Designing a minibinder for a CBS domain-containing protein

How can a small helical protein cover a surface that mixes greasy patches with acidic and basic side chains? Burying hydrocarbon pays, but burying a charge without a partner costs. This site on a CBS domain-containing protein from Myxococcia poses that problem.

Target sequence: MRRSSTASAAARWHRPRLSSASGGPMKISELMTRTVQVCQPTDTLDCAAQLMWDNDIGVLVVVDETGQVVGMITDRDICMAAYTCGTALHDIAISHAMAKHVVACSADDSDDTAEALMAKHKVRRIPVVDEVNHPVGILSINDLACTMARGRDIPASKVAGTLAAICEHRQAPSSRKAASA

Starting binder: HLSEEEREVLRLVRQLEILSYIFRLLITAGDPPGDMREKVRKLFERVREKFPEEGAEALAMMERQAEEAFARADQ

Modelled complex:
């Protein structure tokens, strides 16, 4: 019920640059969180949960023996796996619960690229990889919002638009109404 | 000084972080037997401790999601 506040905020920030980004594109390397917690597909969910707890994070990047990204796992994924399997977390492999179709970006990409990927794939976090697919960071909608708050070159309308697009998939009318009814 | 739009965006992103923290607390609750509602109540107390300004909104959002999840499980 707060559509009017969004419209009024957009009117206040009517100074977006018409070029590739507001004030020029920022590189993902300037925005991303560089401390990446990783795990392996053969590790168990209790190990993943412990890493998330110890580091106050909700996502891990899953890597193979060569260090290449093969998946991502979130706190929500662990909860869903625990519910559906009905066994202890130490009996469930990360590979069982992880997302295997990982959308990644490069540290040299612009923030526009990352935002487009977040919107298209309805994800709020994207691993950042180097040329051999090793993780070097994670970029999240939170990183974008924090950069906006510091007065950098990311306008609020851009972050809000990306967030709205991420949330849009939860309103798919036919499948969602059939599932939740 | 942040604009009204910037504050609103930050509140929404913060609510997503609170939701993620709630999932991590549910994980630490493990496989609770029949006293899930009490464990959920204690979880919300810890969420309010960690996010004192946004805890009430997170509780309302989580309660709605938990009710939907319990309703699906009953079917």
């Amino acid at each position: 019920m707060r559509r009017s506040s969004t419209a009024s905020a957009a009117a206040r920030w009517h100074r977006p640059r018409l070029s590739s980004a507001s004030g020029g594109p920022m590189k993902i390397s300037e925005l991303m969180t560089r401390t990446v917690q990783v795990c392996q597909p053969t590790d168990t969910l209790d190990c993943a949960a412990q890493l998330m707890w110890d580091n106050d994070i909700g996502v891990l990047v899953v890597v193979d023996e060569t260090g290449q990204v093969v998946g991502m796992i979130t706190d929500r994924d662990i909860c869903m796996a625990a519910y559906t399997c009905g066994t202890a977390l130490h009996d469930i492999a990360i590979s069982h619960a992880m997302a295997k179709h990982v959308v990644a970006c490069s540290a040299d990409d612009s923030d526009d690229t990352a935002e487009a990927l977040m919107a298209k794939h309805k994800v709020r976090r994207i691993p950042v990889v180097d040329e051999v697919n090793h993780p070097v960071g994670i970029l999240s909608i939170n990183d974008l919002a924090c950069t906006m708050a510091r007065g950098r070159d990311i306008p609020a309308s851009k972050v809000a638009g990306t967030l709205a697009a991420i949330c849009e998939h939860r309103q798919a009318p036919s499948s969602r109404k059939a599932a939740s009814a | 000084h942040l604009s009204e739009e910037e504050r609103e965006v930050l509140r929404l992103v913060r609510q997503l972080e609170i939701l993620s923290y709630i999932f991590r607390l549910l994980i630490t609750a493990g496989d609770p037997p029949g006293d899930m509602r009490e464990k959920v109540r204690k979880l919300f107390e810890r969420v309010r401790e960690k996010f004192p300004e946004e805890g009430a909104e997170a509780l309302a959002m989580m309660e709605r999601q938990a009710e939907e999840a319990f309703a699906r499980a009953d079917q």

All structures and binding outcomes here are computed; none is measured. Every change is made to the binder, on the running best.

1. Problem: Binder Phe23 lies against target Asp75, Arg76 and Cys79, while His1, Gly30 and Phe44 make no lasting contact. Does the H1G, F23D, G30A, F44I variant hold on more tightly in the model? Solution: Seemingly yes, and it becomes the running best. Asp23 forms a salt bridge with target Arg76, despite the like charge of Asp75 nearby, and Ala30 meets target Tyr83. Binder Tyr21 and the Leu26 backbone gain hydrogen bonds to target Asp56 and Tyr83, respectively, while target Trp53 trades binder Leu25 and Thr28 for Lys39. Charge pairing and added packing may both help, but no change is tested alone.

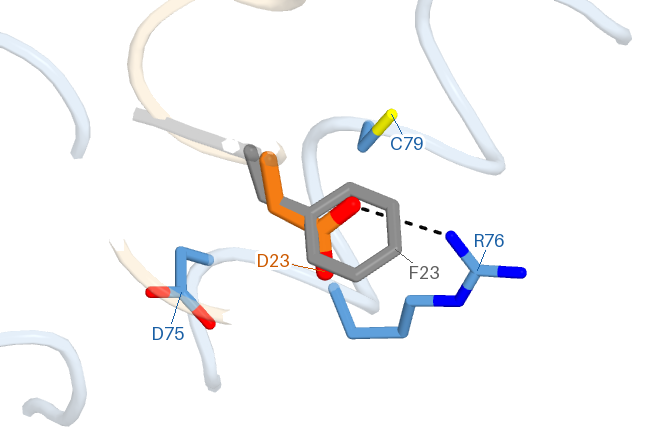
F23D beside target Asp75, Arg76 and Cys79, with the old side chain gray, the new one orange and target residues blue. Throughout, dashed lines are the polar contacts of just the one model drawn; the text follows the consensus of the predictions, so the two can differ.

2. Problem: Binder Glu5 rests on target Ala156, and Glu4 has no regular partner. Are E4V and E5Y expected to increase affinity? Solution: No; a large decrease is expected, and the binder cannot be placed reliably. The tyrosine may be too bulky, though no contacts confirm this.

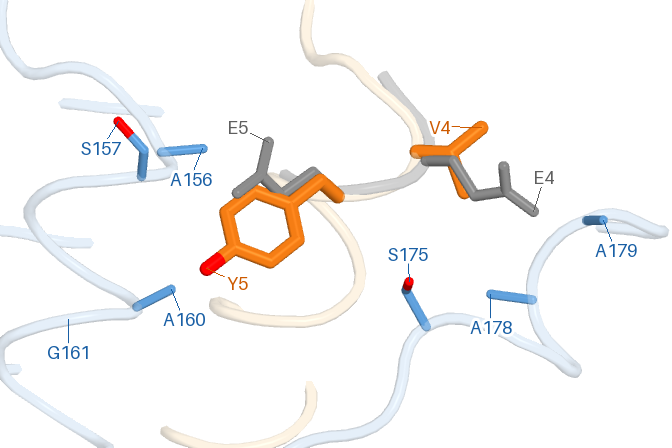
E5Y and E4V overlaid on the earlier pose, with target Ala156, Ser157 and Ala160.

3. Problem: Binder Leu2 touches target Ala149, and Leu26 touches target Cys79 while its backbone bonds to Tyr83. Is the L2F, L26I variant predicted to bind more strongly? Solution: No, it is predicted to bind much more weakly, with no dependable pose. Both replacements are hydrophobic, so shape is the likelier trouble.

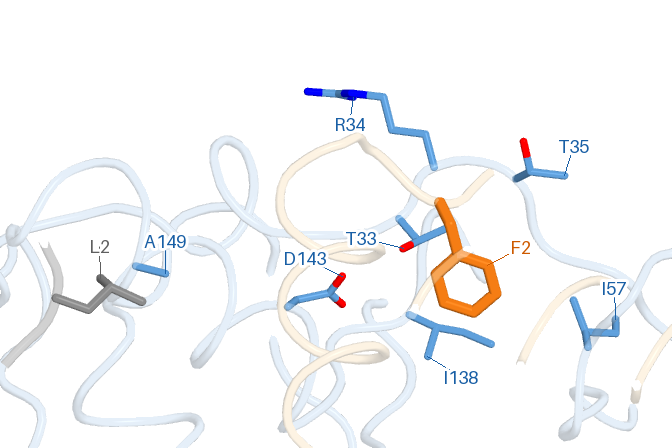
L2F overlaid on the earlier pose, with target residues including Ala149.

4. Problem: Binder Leu16 leans on target Arg124, and Asp31 grazes target Leu89. Binder Arg46 pairs with target Asp56 and bonds to the Trp53 backbone, while Arg11 has no steady partner. Would the R11Y, L16I, D31N, R46Y variant bind less well than the running best? Solution: Yes, far less well by prediction, and its placement is uncertain. Altered packing or the lost salt bridge could contribute, but the effects cannot be separated.

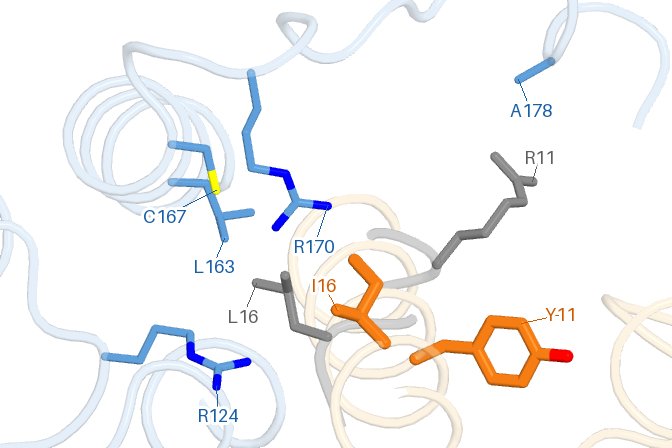
L16I and R11Y overlaid on the earlier pose, with target Arg124, Leu163 and Cys167.

5. Problem: Binder Glu6 touches target Met148, and Leu10 covers target Ala145, Met148 and Ala149. Binder Ala30 and Leu43 meet target Tyr83 and Trp53, respectively. How would E6D, L10E, A30R and L43M change the interaction? Solution: They are predicted to weaken it greatly, leaving no convincing arrangement. A charge at position 10, facing a nonpolar patch, is one plausible cause.

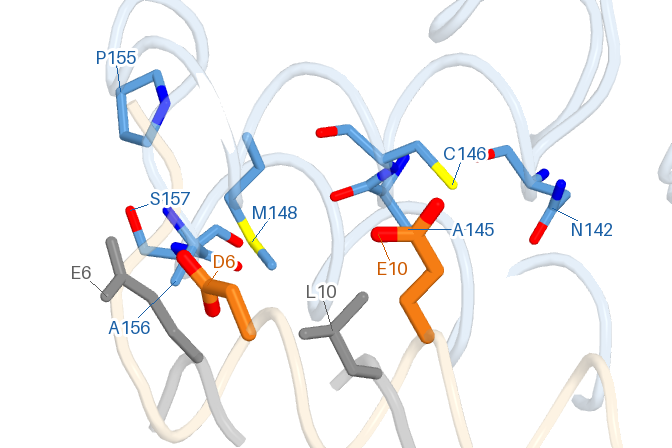
E6D and L10E overlaid on the earlier pose, with target Ala145 and Met148.

6. Problem: Binder Glu5, Glu17 and Arg46 contact target Ala156, Asn142 and Asp56, respectively, and Ala29 brushes target Tyr83. Does the E5S, E17I, A29M, R46Q variant hold on more tightly? Solution: Seemingly not; its modelled grip loosens sharply, and its position is unresolved. Isoleucine may suit the polar Asn142 poorly, though the other changes could equally be responsible.

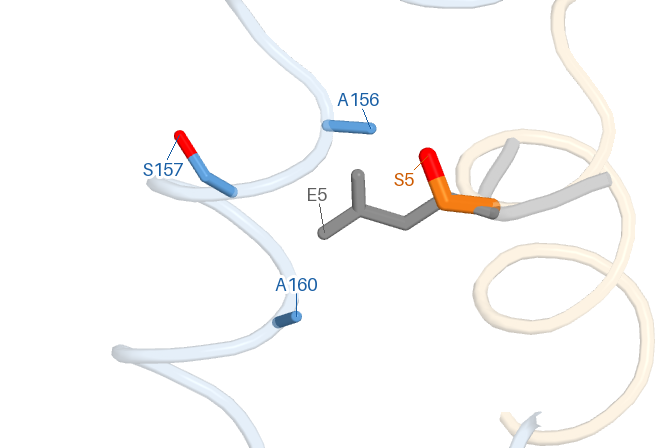
E5S overlaid on the earlier pose, with target Ala156, Ser157 and Ala160.

7. Problem: Binder Val9 nestles among target Met148, Val159 and Ala160, and Ser20 hydrogen-bonds to target Asp75. Are V9M and S20H expected to increase affinity? Solution: No; a steep decrease is expected, with no trustworthy pose. Both side chains grow, which suggests crowding at one site or both.

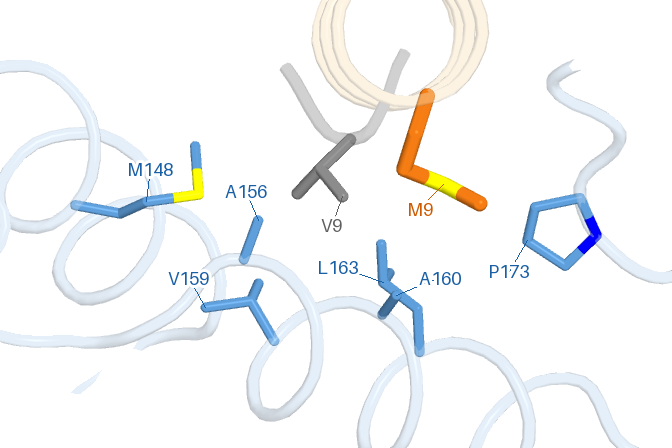
V9M overlaid on the earlier pose, with target Met148, Val159 and Ala160.

8. Problem: Binder Glu5, Glu6, Leu16 and Leu26 lie against target Ala156, Met148, Arg124 and Cys79, in that order. Is the E5T, E6I, L16R, L26M variant predicted to bind more strongly? Solution: No, computed binding is far weaker, and the new contacts are uncertain. Repulsion between binder Arg16 and target Arg124 is one possibility.

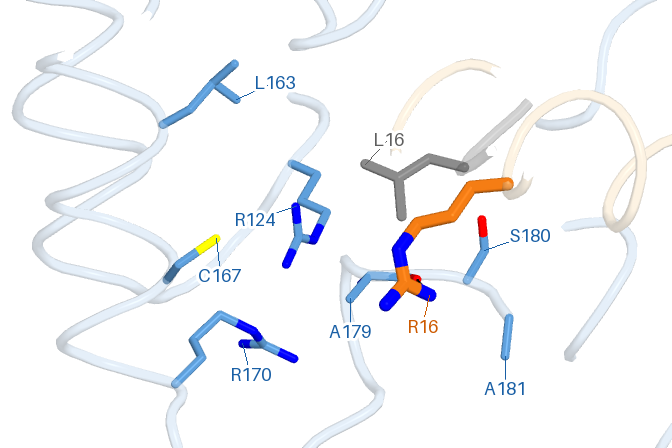
L16R with target Arg124, Leu163, Cys167 and Arg170.

9. Problem: Binder Leu10 covers the patch around target Met148, and Glu17 meets target Asn142. Binder Leu26 and Ile27 share target Cys79, with Ile27 also reaching target Asp75 and Ile78. Would the L10H, E17D, L26D, I27K variant bind less well than the running best? Solution: Yes, much less well in the model, which settles on no pose. Three hydrophobic contact residues turn polar or charged, probably making them costlier to bury.

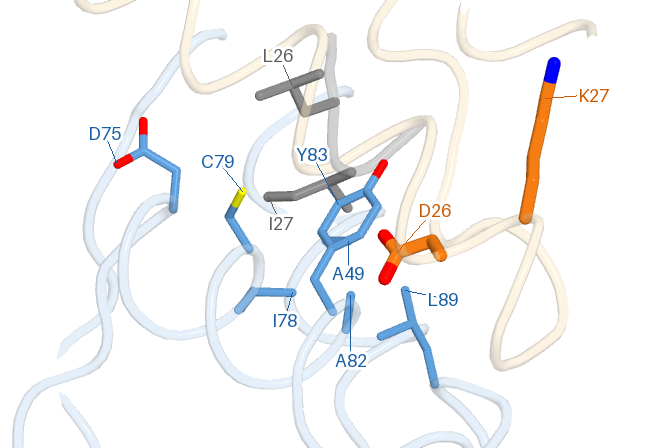
I27K and L26D overlaid on the earlier pose, with target Asp75, Ile78, Cys79 and Tyr83.

10. Problem: Binder Tyr21 hydrogen-bonds to target Asp56, and Arg46 engages both that aspartate and the target's Trp53 backbone. How would Y21E and R46K change the interaction? Solution: They likely wouldn't change its predicted strength, and neither is kept. Glu21 puts a like charge near target Asp56, Lys46 finds no steady partner, and binder Lys39 and Leu43 leave target Trp53. Binder Ser20 gains a hydrogen bond to target Arg125. Perhaps that compensates, or the lost contacts contribute little.

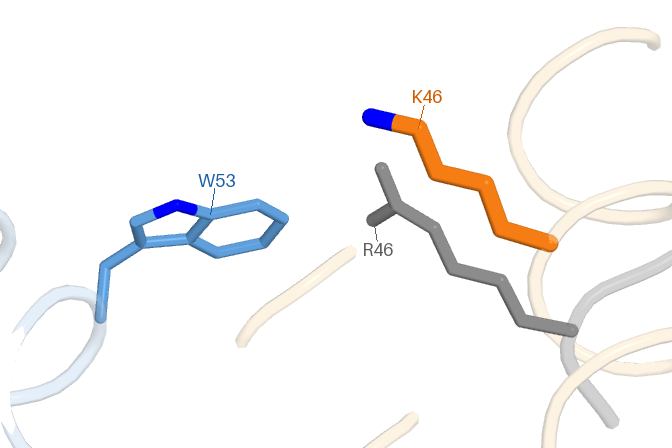
R46K with target Trp53, the old binder overlaid on the new pose.

11. Problem: Binder Arg24 forms salt bridges with target Asp56 and Asp75 and bonds to the Ile57 backbone. Binder Ser20 bonds to Asp75, Lys50 pairs with Asp56, and Ile27 covers target Asp75, Ile78 and Cys79. Does the S20Q, R24N, I27V, K50N variant hold on more tightly? Solution: Seemingly not; its predicted grip is far looser, with no clear placement. Removing two positive charges from an acidic patch is a likely contributor.

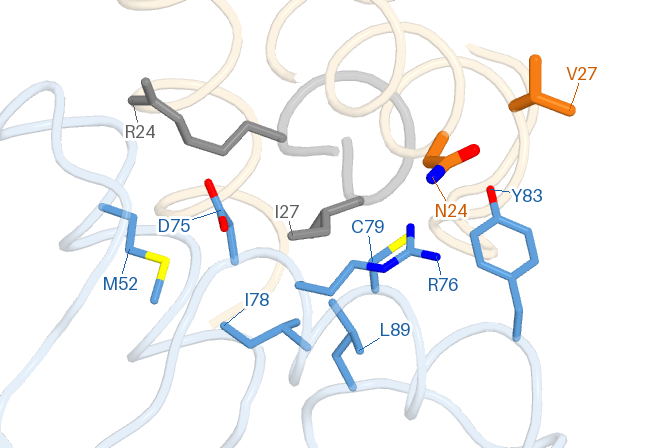
I27V and R24N overlaid on the earlier pose, with target Asp75, Ile78 and Cys79.

12. Problem: Binder Glu4 makes no lasting contact, and Thr28 only grazes target Trp53. Are E4P and T28I expected to increase affinity? Solution: Yes, a large increase is expected, and this variant becomes the running best. The contacts do not explain it: Pro4 has no steady partner, and Ile28 still only grazes Trp53. Proline may stabilize the start of the helix, or isoleucine may better suit its surroundings.

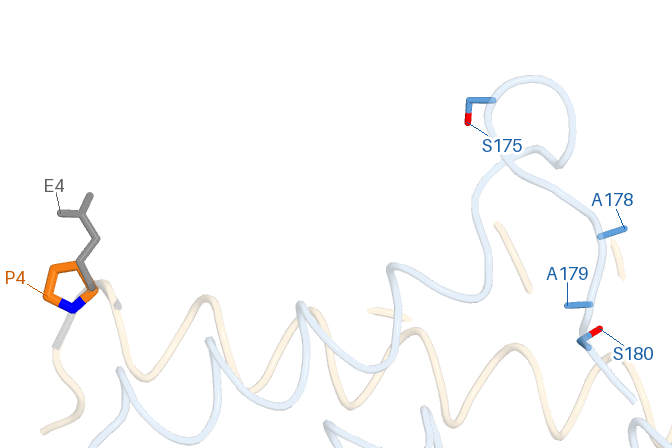
E4P with target Ser175, Ala178, Ala179 and Ser180.

13. Problem: Binder Glu6 rests on target Met148, and Arg46 pairs with target Asp56. Is the E6R, R46H variant predicted to bind more strongly? Solution: No, it appears comparable and is not kept. Arg6 stays on Met148 and hydrogen-bonds to the target backbone there and at Gly151, while His46 hydrogen-bonds to Asp56. Binder Leu26 gains packing against target Tyr83, but binder Leu10 and Glu17 lose some of theirs, so gains and losses may cancel.

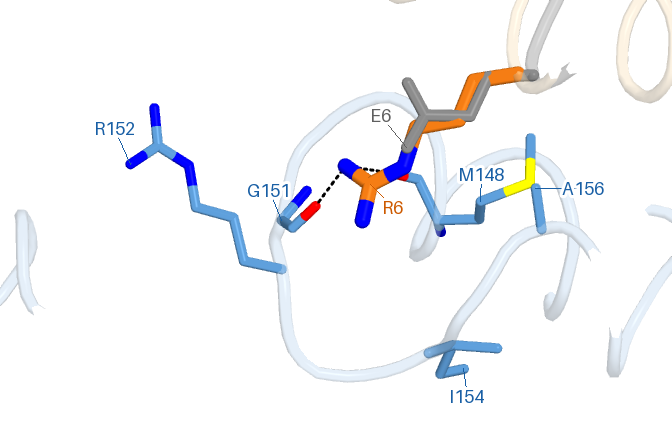
E6R with target Met148, Gly151 and Arg152.

14. Problem: Binder Ser20 bonds to target Asp75, Asp23 pairs with target Arg76, Ala30 touches target Tyr83, and Arg41 has no regular partner. Would the S20D, D23F, A30G, R41E variant bind less well than the running best? Solution: Yes, far less well by prediction, without a reliable pose. It reverses two earlier changes and sets an acid beside Asp75, either of which could hurt.

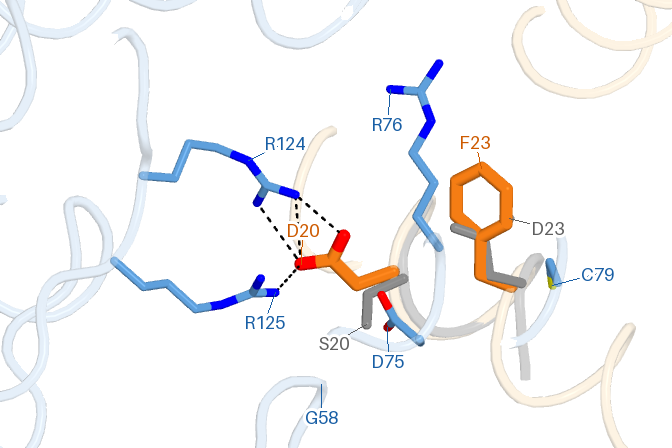
D23F and S20D with target Asp75, Arg76 and Arg125.

15. Problem: Binder Glu6 touches target Met148, Ala29 brushes target Tyr83, and Asp23 and Arg46 pair with target Arg76 and Asp56, respectively. How would E6I, D23Y, A29Y and R46Y change the interaction? Solution: They are predicted to weaken it severely, leaving the pose in doubt. Since position 46 gives up its salt bridge in variants 10 and 13 at no evident cost, losing Asp23 or adding bulky rings seems the likelier cause.

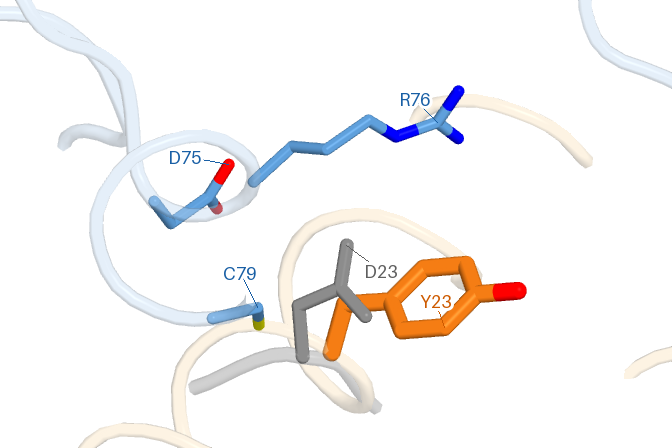
D23Y with target Asp75, Arg76 and Cys79.

The best design overall is variant 12, carrying H1G, E4P, F23D, T28I, G30A and F44I. It is predicted to bind far better than the start, with a confidently modelled interface.

Final sequence: GLSPEEREVLRLVRQLEILSYIDRLLIIAADPPGDMREKVRKLIERVREKFPEEGAEALAMMERQAEEAFARADQ

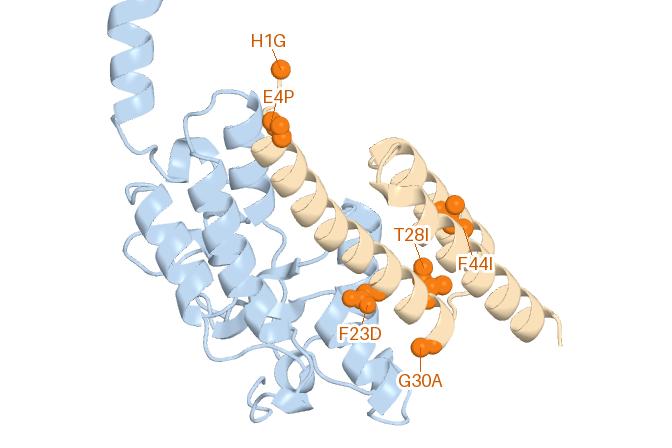
The final complex, with the target pale blue, the binder pale orange and side chains that differ from the start as orange spheres.

What, then, does this target want? The predictions favor a first helix that matches each patch in turn. Binder Val9, Leu10, Leu12 and Val13 offer aliphatic side chains to the surface around target Ala145, Met148 and Leu163, and binder Leu16 lies along target Arg124. Further on, binder Leu26, Ile27 and Ala30 cover target Ile78, Cys79 and Tyr83.

Between these patches, the predictions favor polar partners: Glu17 for target Asn142, a small Ser20 for target Asp75, Asp23 for target Arg76, and Arg24 spanning target Asp56 and Asp75. They also favor binder Pro4 and Ile28 together, for unclear reasons, while the second helix's contacts with target Trp53 and Asp56 look more negotiable.

They disfavor variants that put charge on the hydrophobic contacts, enlarge binder Val9 or Ser20, strip positive charge from position 24, or replace binder Glu5 or Leu26. These changes always arrive with others, so each warning remains an inference.